The target is a P-II family nitrogen regulator from a Planctomycetota bacterium.

Target sequence: MKLVVGIVRPERLEAVKEELARAKVFRLTVSDAQGFAPTDGPGAASAAAAYARAAGGAEPVRKVKLEVAVNEPFVEPTVQAILRGANGGEGASNSSGGDGVVFVLPLDEAVRIRTGERGPEAI

Starting nanobody, numbered sequentially along the chain: QVQLVESGGGLVQAGGSLRLSCAASGSIEPFDAMGWYRQAPGKQRDFLAVILDDGRAYYADSVKGRFTISRDNAKNTAYLQMNSLKVEDTAVYYCAANNQGYHSFQYWGQGTQVTVSS

Co-folded model of the target and the binder:
Amino acid sequence: MKLVVGIVRPERLEAVKEELARAKVFRLTVSDAQGFAPTDGPGAASAAAAYARAAGGAEPVRKVKLEVAVNEPFVEPTVQAILRGANGGEGASNSSGGDGVVFVLPLDEAVRIRTGERGPEAI
Amino acid sequence: QVQLVESGGGLVQAGGSLRLSCAASGSIEPFDAMGWYRQAPGKQRDFLAVILDDGRAYYADSVKGRFTISRDNAKNTAYLQMNSLKVEDTAVYYCAANNQGYHSFQYWGQGTQVTVSS
Repeated sequence: MKLVVGIVRPERLEAVKEELARAKVFRLTVSDAQGFAPTDGPGAASAAAAYARAAGGAEPVRKVKLEVAVNEPFVEPTVQAILRGANGGEGASNSSGGDGVVFVLPLDEAVRIRTGERGPEAI
Repeated sequence: QVQLVESGGGLVQAGGSLRLSCAASGSIEPFDAMGWYRQAPGKQRDFLAVILDDGRAYYADSVKGRFTISRDNAKNTAYLQMNSLKVEDTAVYYCAANNQGYHSFQYWGQGTQVTVSS
């Protein structure tokens, strides 16, 4: 079992959900999140500019966190669905690579609240 | 009850090819997903490939480029084409299937032996 965690732009959430449904991944949890990262400028970043951003000059960016518990066969379909949904779809020529991240975490145990079922069948 | 039956296993020389079939019975509807696993003696069961009902396929890194999964929805059958076989591909190969958006496979075959000799 794995926990797949996607951090994506809020405006991409519906596209990601659509891609997950095509991959037969129908259960996910969605939460609001904030991202904090330096804005990289072109060329050499001056030490003064880097320190100014690190000292809290950057505003938080709204993100959405998705959490999907999956068994091994559906790990890669889930990752690929999130990537497709987050990157602006086919036919778009925009450079949208870097619109978030996907983590794949080990999941030692799952317990279904309604039934008490444990492990792979709980999810 | 749904039943999956694998066929096409056997003995093959290294570098050779085999095609496995998985026929389903007792199901009226095409499965949402069908997949293949293998288990070598004394090892955990390993995921190999999964195919969705729209034909999209996903592979474990260990078999990518050598193995191809396919399906025939009208026959409710999955296939695994295995090329460039190696001695380490020796295992019992299992078919699996699910319906209605489960995140796990509900149905499993009994397995077919594949033996690759050097």

All structures and binding changes here are computed predictions, not experimental observations.

## Step 1: Arg56→Lys

The binder's Arg56, in CDR2, rests against target Arg22 and hydrogen-bonds to its backbone, close to the positive charges of target Arg22 and Arg84. Does Arg56→Lys improve predicted binding?

Prediction: No, it binds worse, and no reliable pose emerges. Lysine keeps the potentially repulsive charge but may be less able to make the compensating hydrogen bond. The starting design remains the parent, the best design so far.

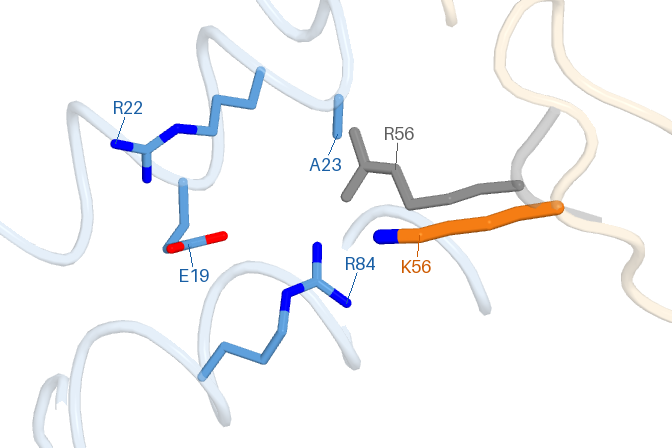
Arg56→Lys near target Glu19, Arg22, Ala23 and Arg84, with the old side chain gray, the new one orange and target residues blue. Dashes in these pictures mark polar contacts in a single prediction; the description keeps to bonds found in a majority of the models.

## Step 2: Tyr58→Val

Binder Tyr58, also in CDR2, lies against Glu76, Pro77 and Gln80 on a target helix. Would you expect Tyr58→Val to help the binder engage the target?

Prediction: No, it should hinder engagement, so the parent stays. The variant cannot be placed with confidence. Valine probably lacks the reach and flat face with which tyrosine covers the helix.

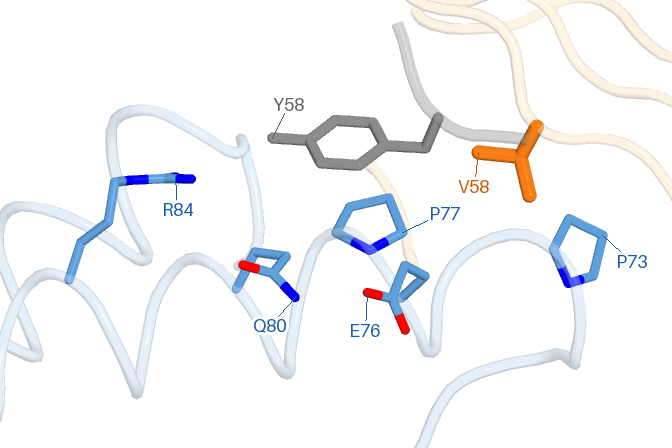
Tyr58→Val beside target Glu76, Pro77 and Gln80.

## Step 3: Asp32→Glu

In CDR1, binder Asp32 touches Lys24 in a target loop. Would Asp32→Glu be a gain or a loss for modelled binding?

Prediction: Neither one, and Asp32 is kept. Glutamate touches the same lysine and carries the same charge, so its extra length seems to matter little.

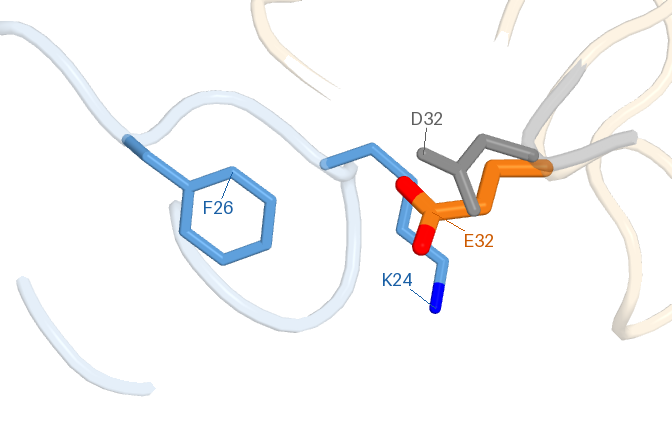
Asp32→Glu with target Lys24 and Phe26.

## Step 4: Arg56→Asp

Binder Arg56 hydrogen-bonds to the backbone of target Arg22 in a positively charged neighborhood. After Arg56→Asp, is the binder expected to bind more or less avidly?

Prediction: Apparently neither; binding looks about the same, and the parent stands. Asp56 makes no lasting target contact. Removing the charge repulsion may offset losing the hydrogen bond, a relief that lysine could not offer.

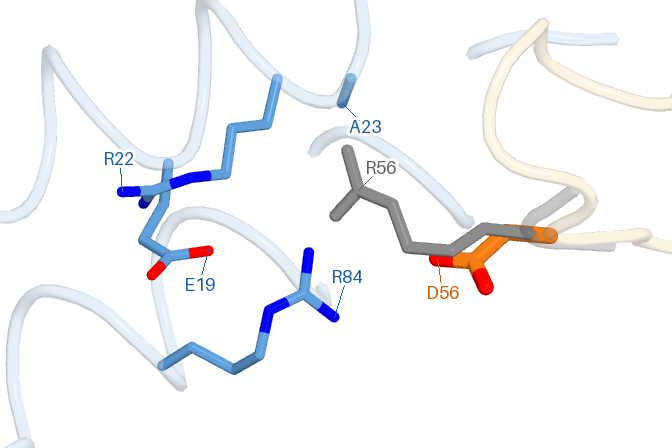
Arg56→Asp near target Glu19, Arg22 and Arg84.

## Step 5: Asp53→Ser

Binder Asp53, in CDR2, forms a salt bridge with target Lys24. Does Asp53→Ser strengthen or weaken the modelled complex?

Prediction: It weakens it, and Asp53 stays. The variant has no dependable pose. Serine is polar but uncharged, so the loss of the salt bridge is the likely cause.

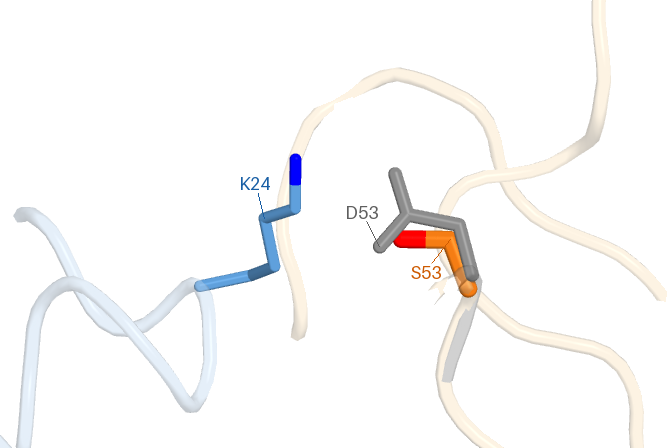
Asp53→Ser beside target Lys24.

## Step 6: Asp54→Trp

The binder's neighboring CDR2 residue, Asp54, only grazes target Arg22. Does Asp54→Trp make the predicted binding better?

Prediction: No, binding falls and the placement becomes uncertain, so the substitution is dropped. So light a contact does not readily explain this. Aspartate may supply a useful negative charge near Arg22, or the bulky indole may disturb the loop.

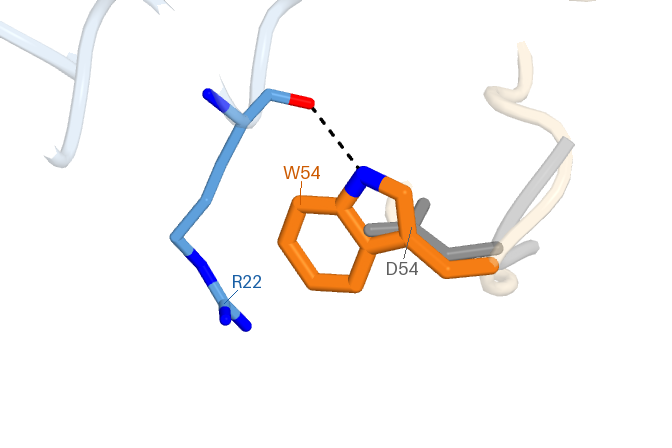
Asp54→Trp beside target Arg22.

## Step 7: Asp53→Tyr

Binder Asp53 pairs its negative charge with target Lys24. Would you expect the aromatic ring introduced by Asp53→Tyr to help engagement?

Prediction: No, it should hinder it, and the parent is unchanged. No convincing pose is found. Small serine and large tyrosine both fare worse here, which points to the missing charge more than to size.

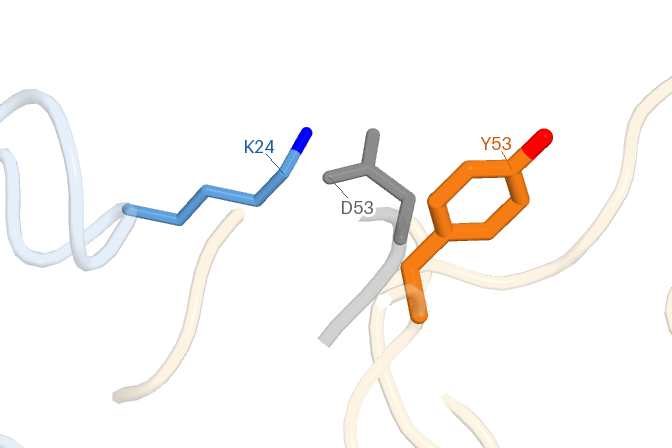
Asp53→Tyr next to target Lys24.

## Step 8: Tyr58→Gly

The ring of binder Tyr58 covers target Glu76, Pro77 and Gln80. Would Tyr58→Gly be a gain or a loss for computed binding?

Prediction: A loss, so Tyr58 remains. The variant has no trustworthy pose of its own. Glycine leaves no side chain to meet the helix and may also loosen the binder's backbone.

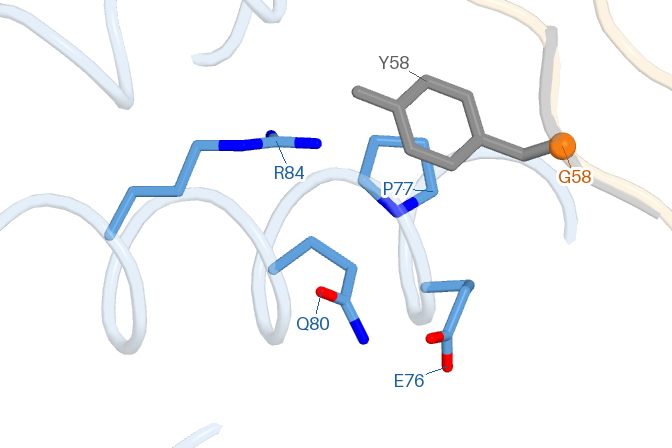
Tyr58→Gly, laid onto the parent's pose, with target Glu76, Pro77, Gln80 and Arg84.

## Step 9: Tyr102→Arg

In CDR3, binder Tyr102 makes only glancing contact with target Phe74. After Tyr102→Arg, does the binder bind more or less avidly in the model?

Prediction: Far more avidly, it seems, and this variant becomes the parent. Arg102 hydrogen-bonds to the backbone of target Glu121, while binder His103 gains a backbone-to-backbone hydrogen bond with target Ile123. The long, flexible arginine appears to fasten CDR3 to the target's C-terminal end, outweighing its proximity to the like charges of target Arg27 and Arg112.

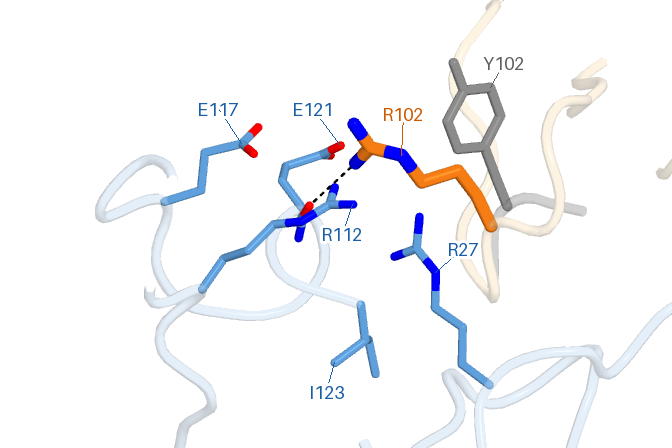
Tyr102→Arg among target Arg27, Arg112, Glu117, Glu121 and Ile123.

## Step 10: Gln100→Asn

Binder Gln100, in CDR3, just brushes target Arg27. Does shortening it with Gln100→Asn strengthen or weaken the predicted complex?

Prediction: It strengthens it, and Asn100 joins Arg102 in the new parent. Asn100 has no persistent target contact, but binder Arg102 now forms a salt bridge with target Glu117 and leans on target Ile123. The benefit looks indirect: the shorter amide may let the loop settle with Arg102 better placed.

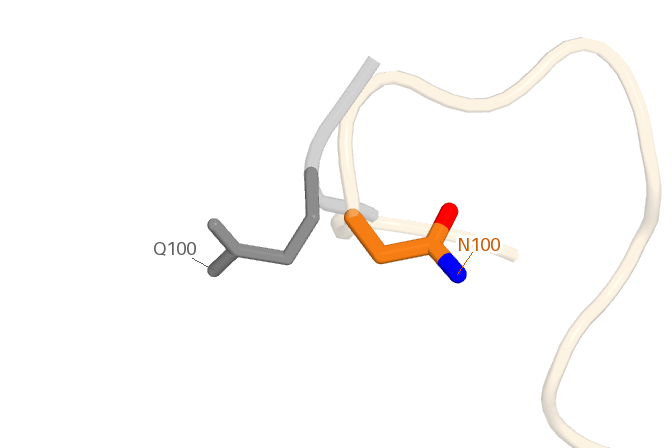
Gln100→Asn, with no target residue close enough to be drawn.

## Step 11: Phe105→Trp

In the parent, binder Phe105 of CDR3 sits against target Pro73. Does the larger ring of Phe105→Trp raise predicted binding?

Prediction: No, it binds far worse, and Phe105 is retained. Trp105 touches both Pro73 and Phe74 of the target, and binder His103 gains a hydrogen bond to the backbone of target Lys24. However, His103 loses its bond to the backbone of target Phe26, binder Arg56 loses its bond to target Arg22, and binder Arg102 leaves target Ile123. The indole probably shifts the binder enough to spoil contacts elsewhere.

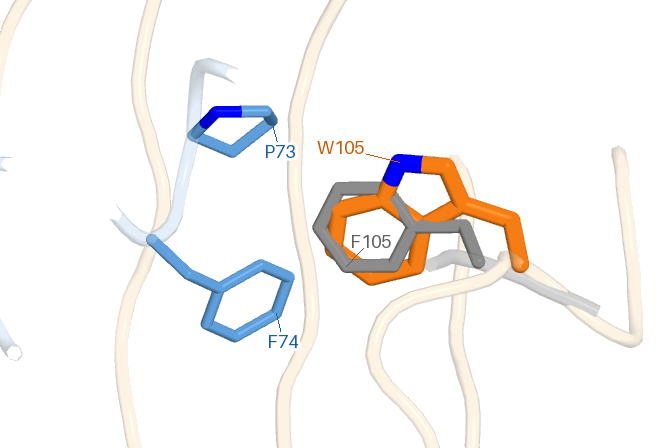
Phe105→Trp against target Pro73 and Phe74.

## Step 12: His103→Leu

Binder His103, in CDR3, nestles among target Val25, Arg27, Val70 and Phe74. It hydrogen-bonds to the target backbone at Phe26, Arg27 and Ala69, and its own backbone bonds to target Asn71 and Ile123. Would you expect His103→Leu to help engagement?

Prediction: No, it should hinder it greatly, so the parent stays. Leu103 still touches Val25, Val70 and Phe74 and keeps a bond from its backbone to Asn71, but the other hydrogen bonds vanish, as does the contact of binder Arg102 with Ile123. Leucine probably covers polar target backbone groups without giving them a partner.

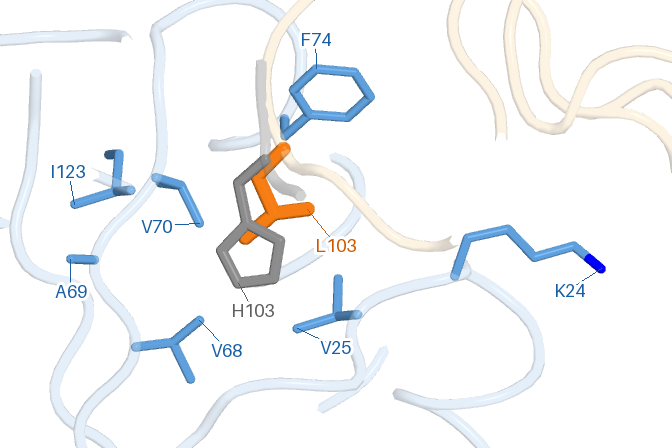
His103→Leu among target Val25, Ala69, Val70, Phe74 and Ile123.

## Step 13: Tyr58→Met

Binder Tyr58 now rests on target Glu76 and Pro77. Would Tyr58→Met be a gain or a loss for predicted binding?

Prediction: A large loss, with no credible pose, and tyrosine is kept. Methionine is long and hydrophobic, but it is flexible and has no ring. Together with valine and glycine, it suggests that this patch favors a flat aromatic face, which commonly stacks well on proline.

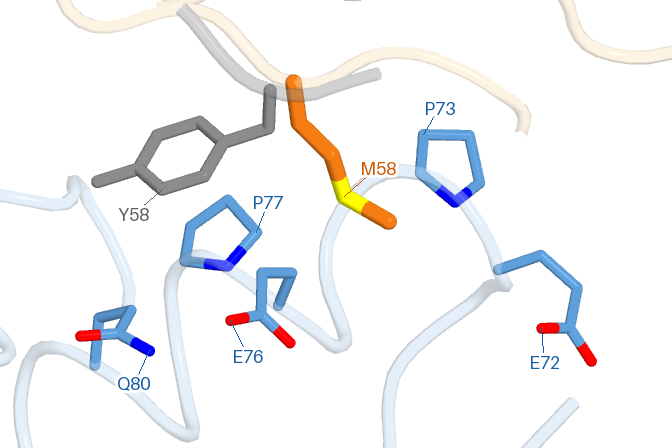
Tyr58→Met near target Pro73, Glu76 and Pro77.

## Step 14: Arg102→Glu

Binder Arg102 forms a salt bridge with target Glu117, hydrogen-bonds to the backbone of Glu121 and touches Arg112 and Ile123, with the positive charges of target Arg27 and Arg112 nearby. After Arg102→Glu, is modelled binding more or less avid?

Prediction: Less avid, it seems, so Arg102 stays. Glu102 merely skims target Phe74. Binder His103 gains a hydrogen bond to the Ile123 backbone but loses its contact with target Val25 and its bonds to the Phe26 and Arg27 backbone. Arginine's specific partners apparently matter more than the nearby positive charge, and glutamate can neither pair with Glu117 nor donate a bond to a backbone carbonyl.

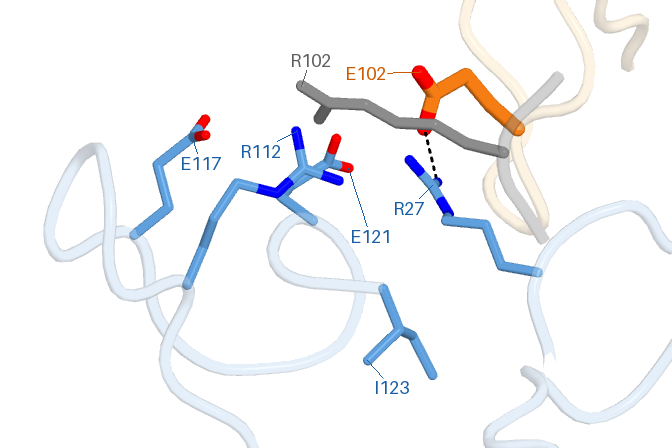
Arg102→Glu among target Arg27, Arg112, Glu117, Glu121 and Ile123.

## Step 15: Val50→Ile

Binder Val50, in CDR2, contacts target Pro73. Does Val50→Ile strengthen or weaken the computed complex?

Prediction: It does neither, and Val50 remains. Ile50 reaches target Phe74 as well as Pro73. There seems to be room for the extra carbon, but little benefit in filling it.

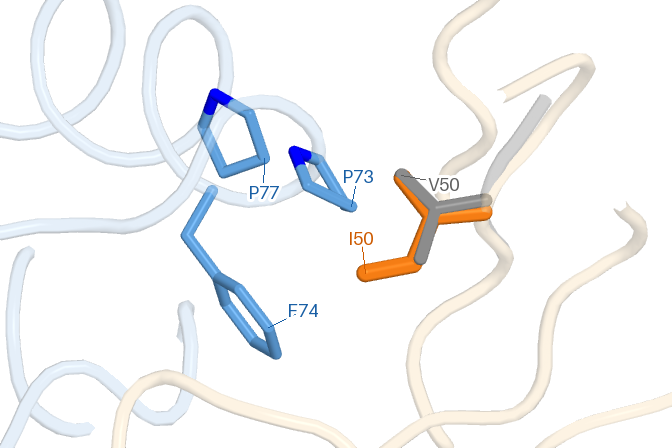
Val50→Ile beside target Pro73, Phe74 and Pro77.

## Step 16: His103→Ser

Binder His103 lies among target Val25, Arg27, Val70 and Phe74, hydrogen-bonded to the surrounding target backbone. Does the much smaller side chain of His103→Ser improve predicted binding?

Prediction: Yes, binding goes up, and the variant becomes the parent, carrying Asn100 and Arg102 with it. Ser103 gives up the contacts with target Val25, Phe26, Arg27 and Ala69 but still touches Val70 and Phe74. Its hydroxyl hydrogen-bonds to the side chain of target Asn71 and to the backbone of Asn71 and Ile123, while its own backbone also bonds to both residues. Given leucine's result, the site seems to reward well-placed polar groups more than bulk.

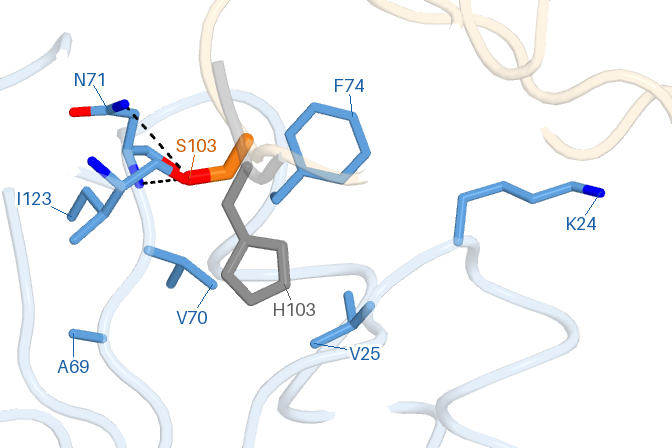
His103→Ser among target Val70, Asn71, Phe74 and Ile123.

## Step 17: Leu52→Tyr

Binder Leu52, in CDR2, sits against the small target residue Ala23. Would you expect Leu52→Tyr to help engagement?

Prediction: No, it should hinder it severely, and Leu52 is kept. Tyr52 touches target Ala23, Lys24 and Pro77. Binder Asp54 gains a salt bridge with target Arg22, and binder Arg56 pairs with target Glu19 and meets Arg84, though it loses its bond to the Arg22 backbone. Meanwhile, binder Ala33 parts from target Phe74, and binder Val50 from target Pro73. The larger ring probably wedges the binder off this hydrophobic patch, at a cost the new salt bridges cannot repay.

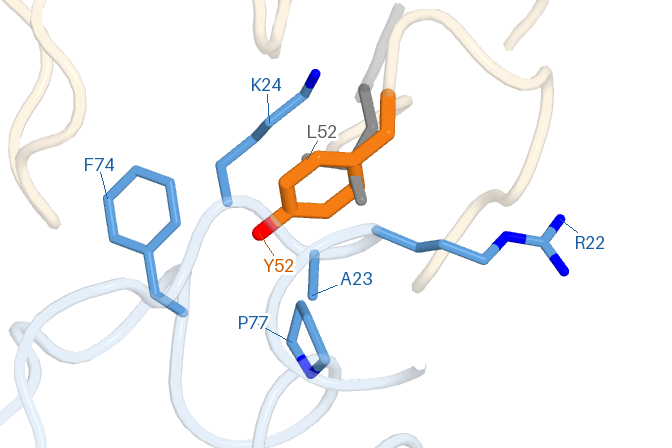
Leu52→Tyr near target Arg22, Ala23, Lys24, Phe74 and Pro77.

## What the predictions favor

The best design overall combines Gln100→Asn, Tyr102→Arg and His103→Ser, all in CDR3. It is predicted to bind far better than the starting nanobody, and its interface is modelled with confidence.

Final sequence: QVQLVESGGGLVQAGGSLRLSCAASGSIEPFDAMGWYRQAPGKQRDFLAVILDDGRAYYADSVKGRFTISRDNAKNTAYLQMNSLKVEDTAVYYCAANNNGRSSFQYWGQGTQVTVSS

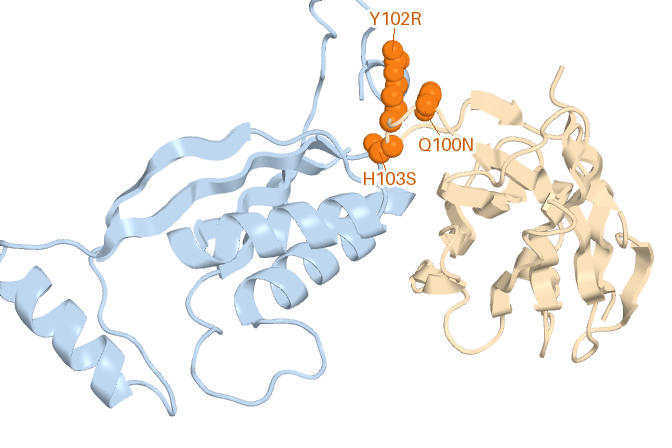
The whole final complex, with the target pale blue, the binder pale orange and the side chains that differ from the start as orange spheres.

Near the target's C-terminus, the predictions favor a long, positive hydrogen-bond donor at binder position 102, reaching target Glu117 and the Glu121 backbone. They favor a small polar residue at 103, bonding to target Asn71 and Ile123. Asparagine at 100 appears to support this arrangement indirectly.

Target Pro73 and Phe74 form a hydrophobic patch met by binder Ala33, Val50, Phe105 and the framework residue Phe47, while binder Leu52 covers target Ala23. Tyrosine is preferred at binder position 58, over target Glu76 and Pro77, and a negative charge at 53, opposite target Lys24. Position 32 accepts either acidic residue, 50 accepts valine or isoleucine, and 56 accepts arginine or aspartate.

The predictions argue against larger rings at binder positions 52 and 105, tryptophan at 54, lysine at 56, glutamate at 102 and leucine at 103, and against removing the charge at 53 or the ring at 58. Added contacts appear to help only when the rest of the interface stays seated.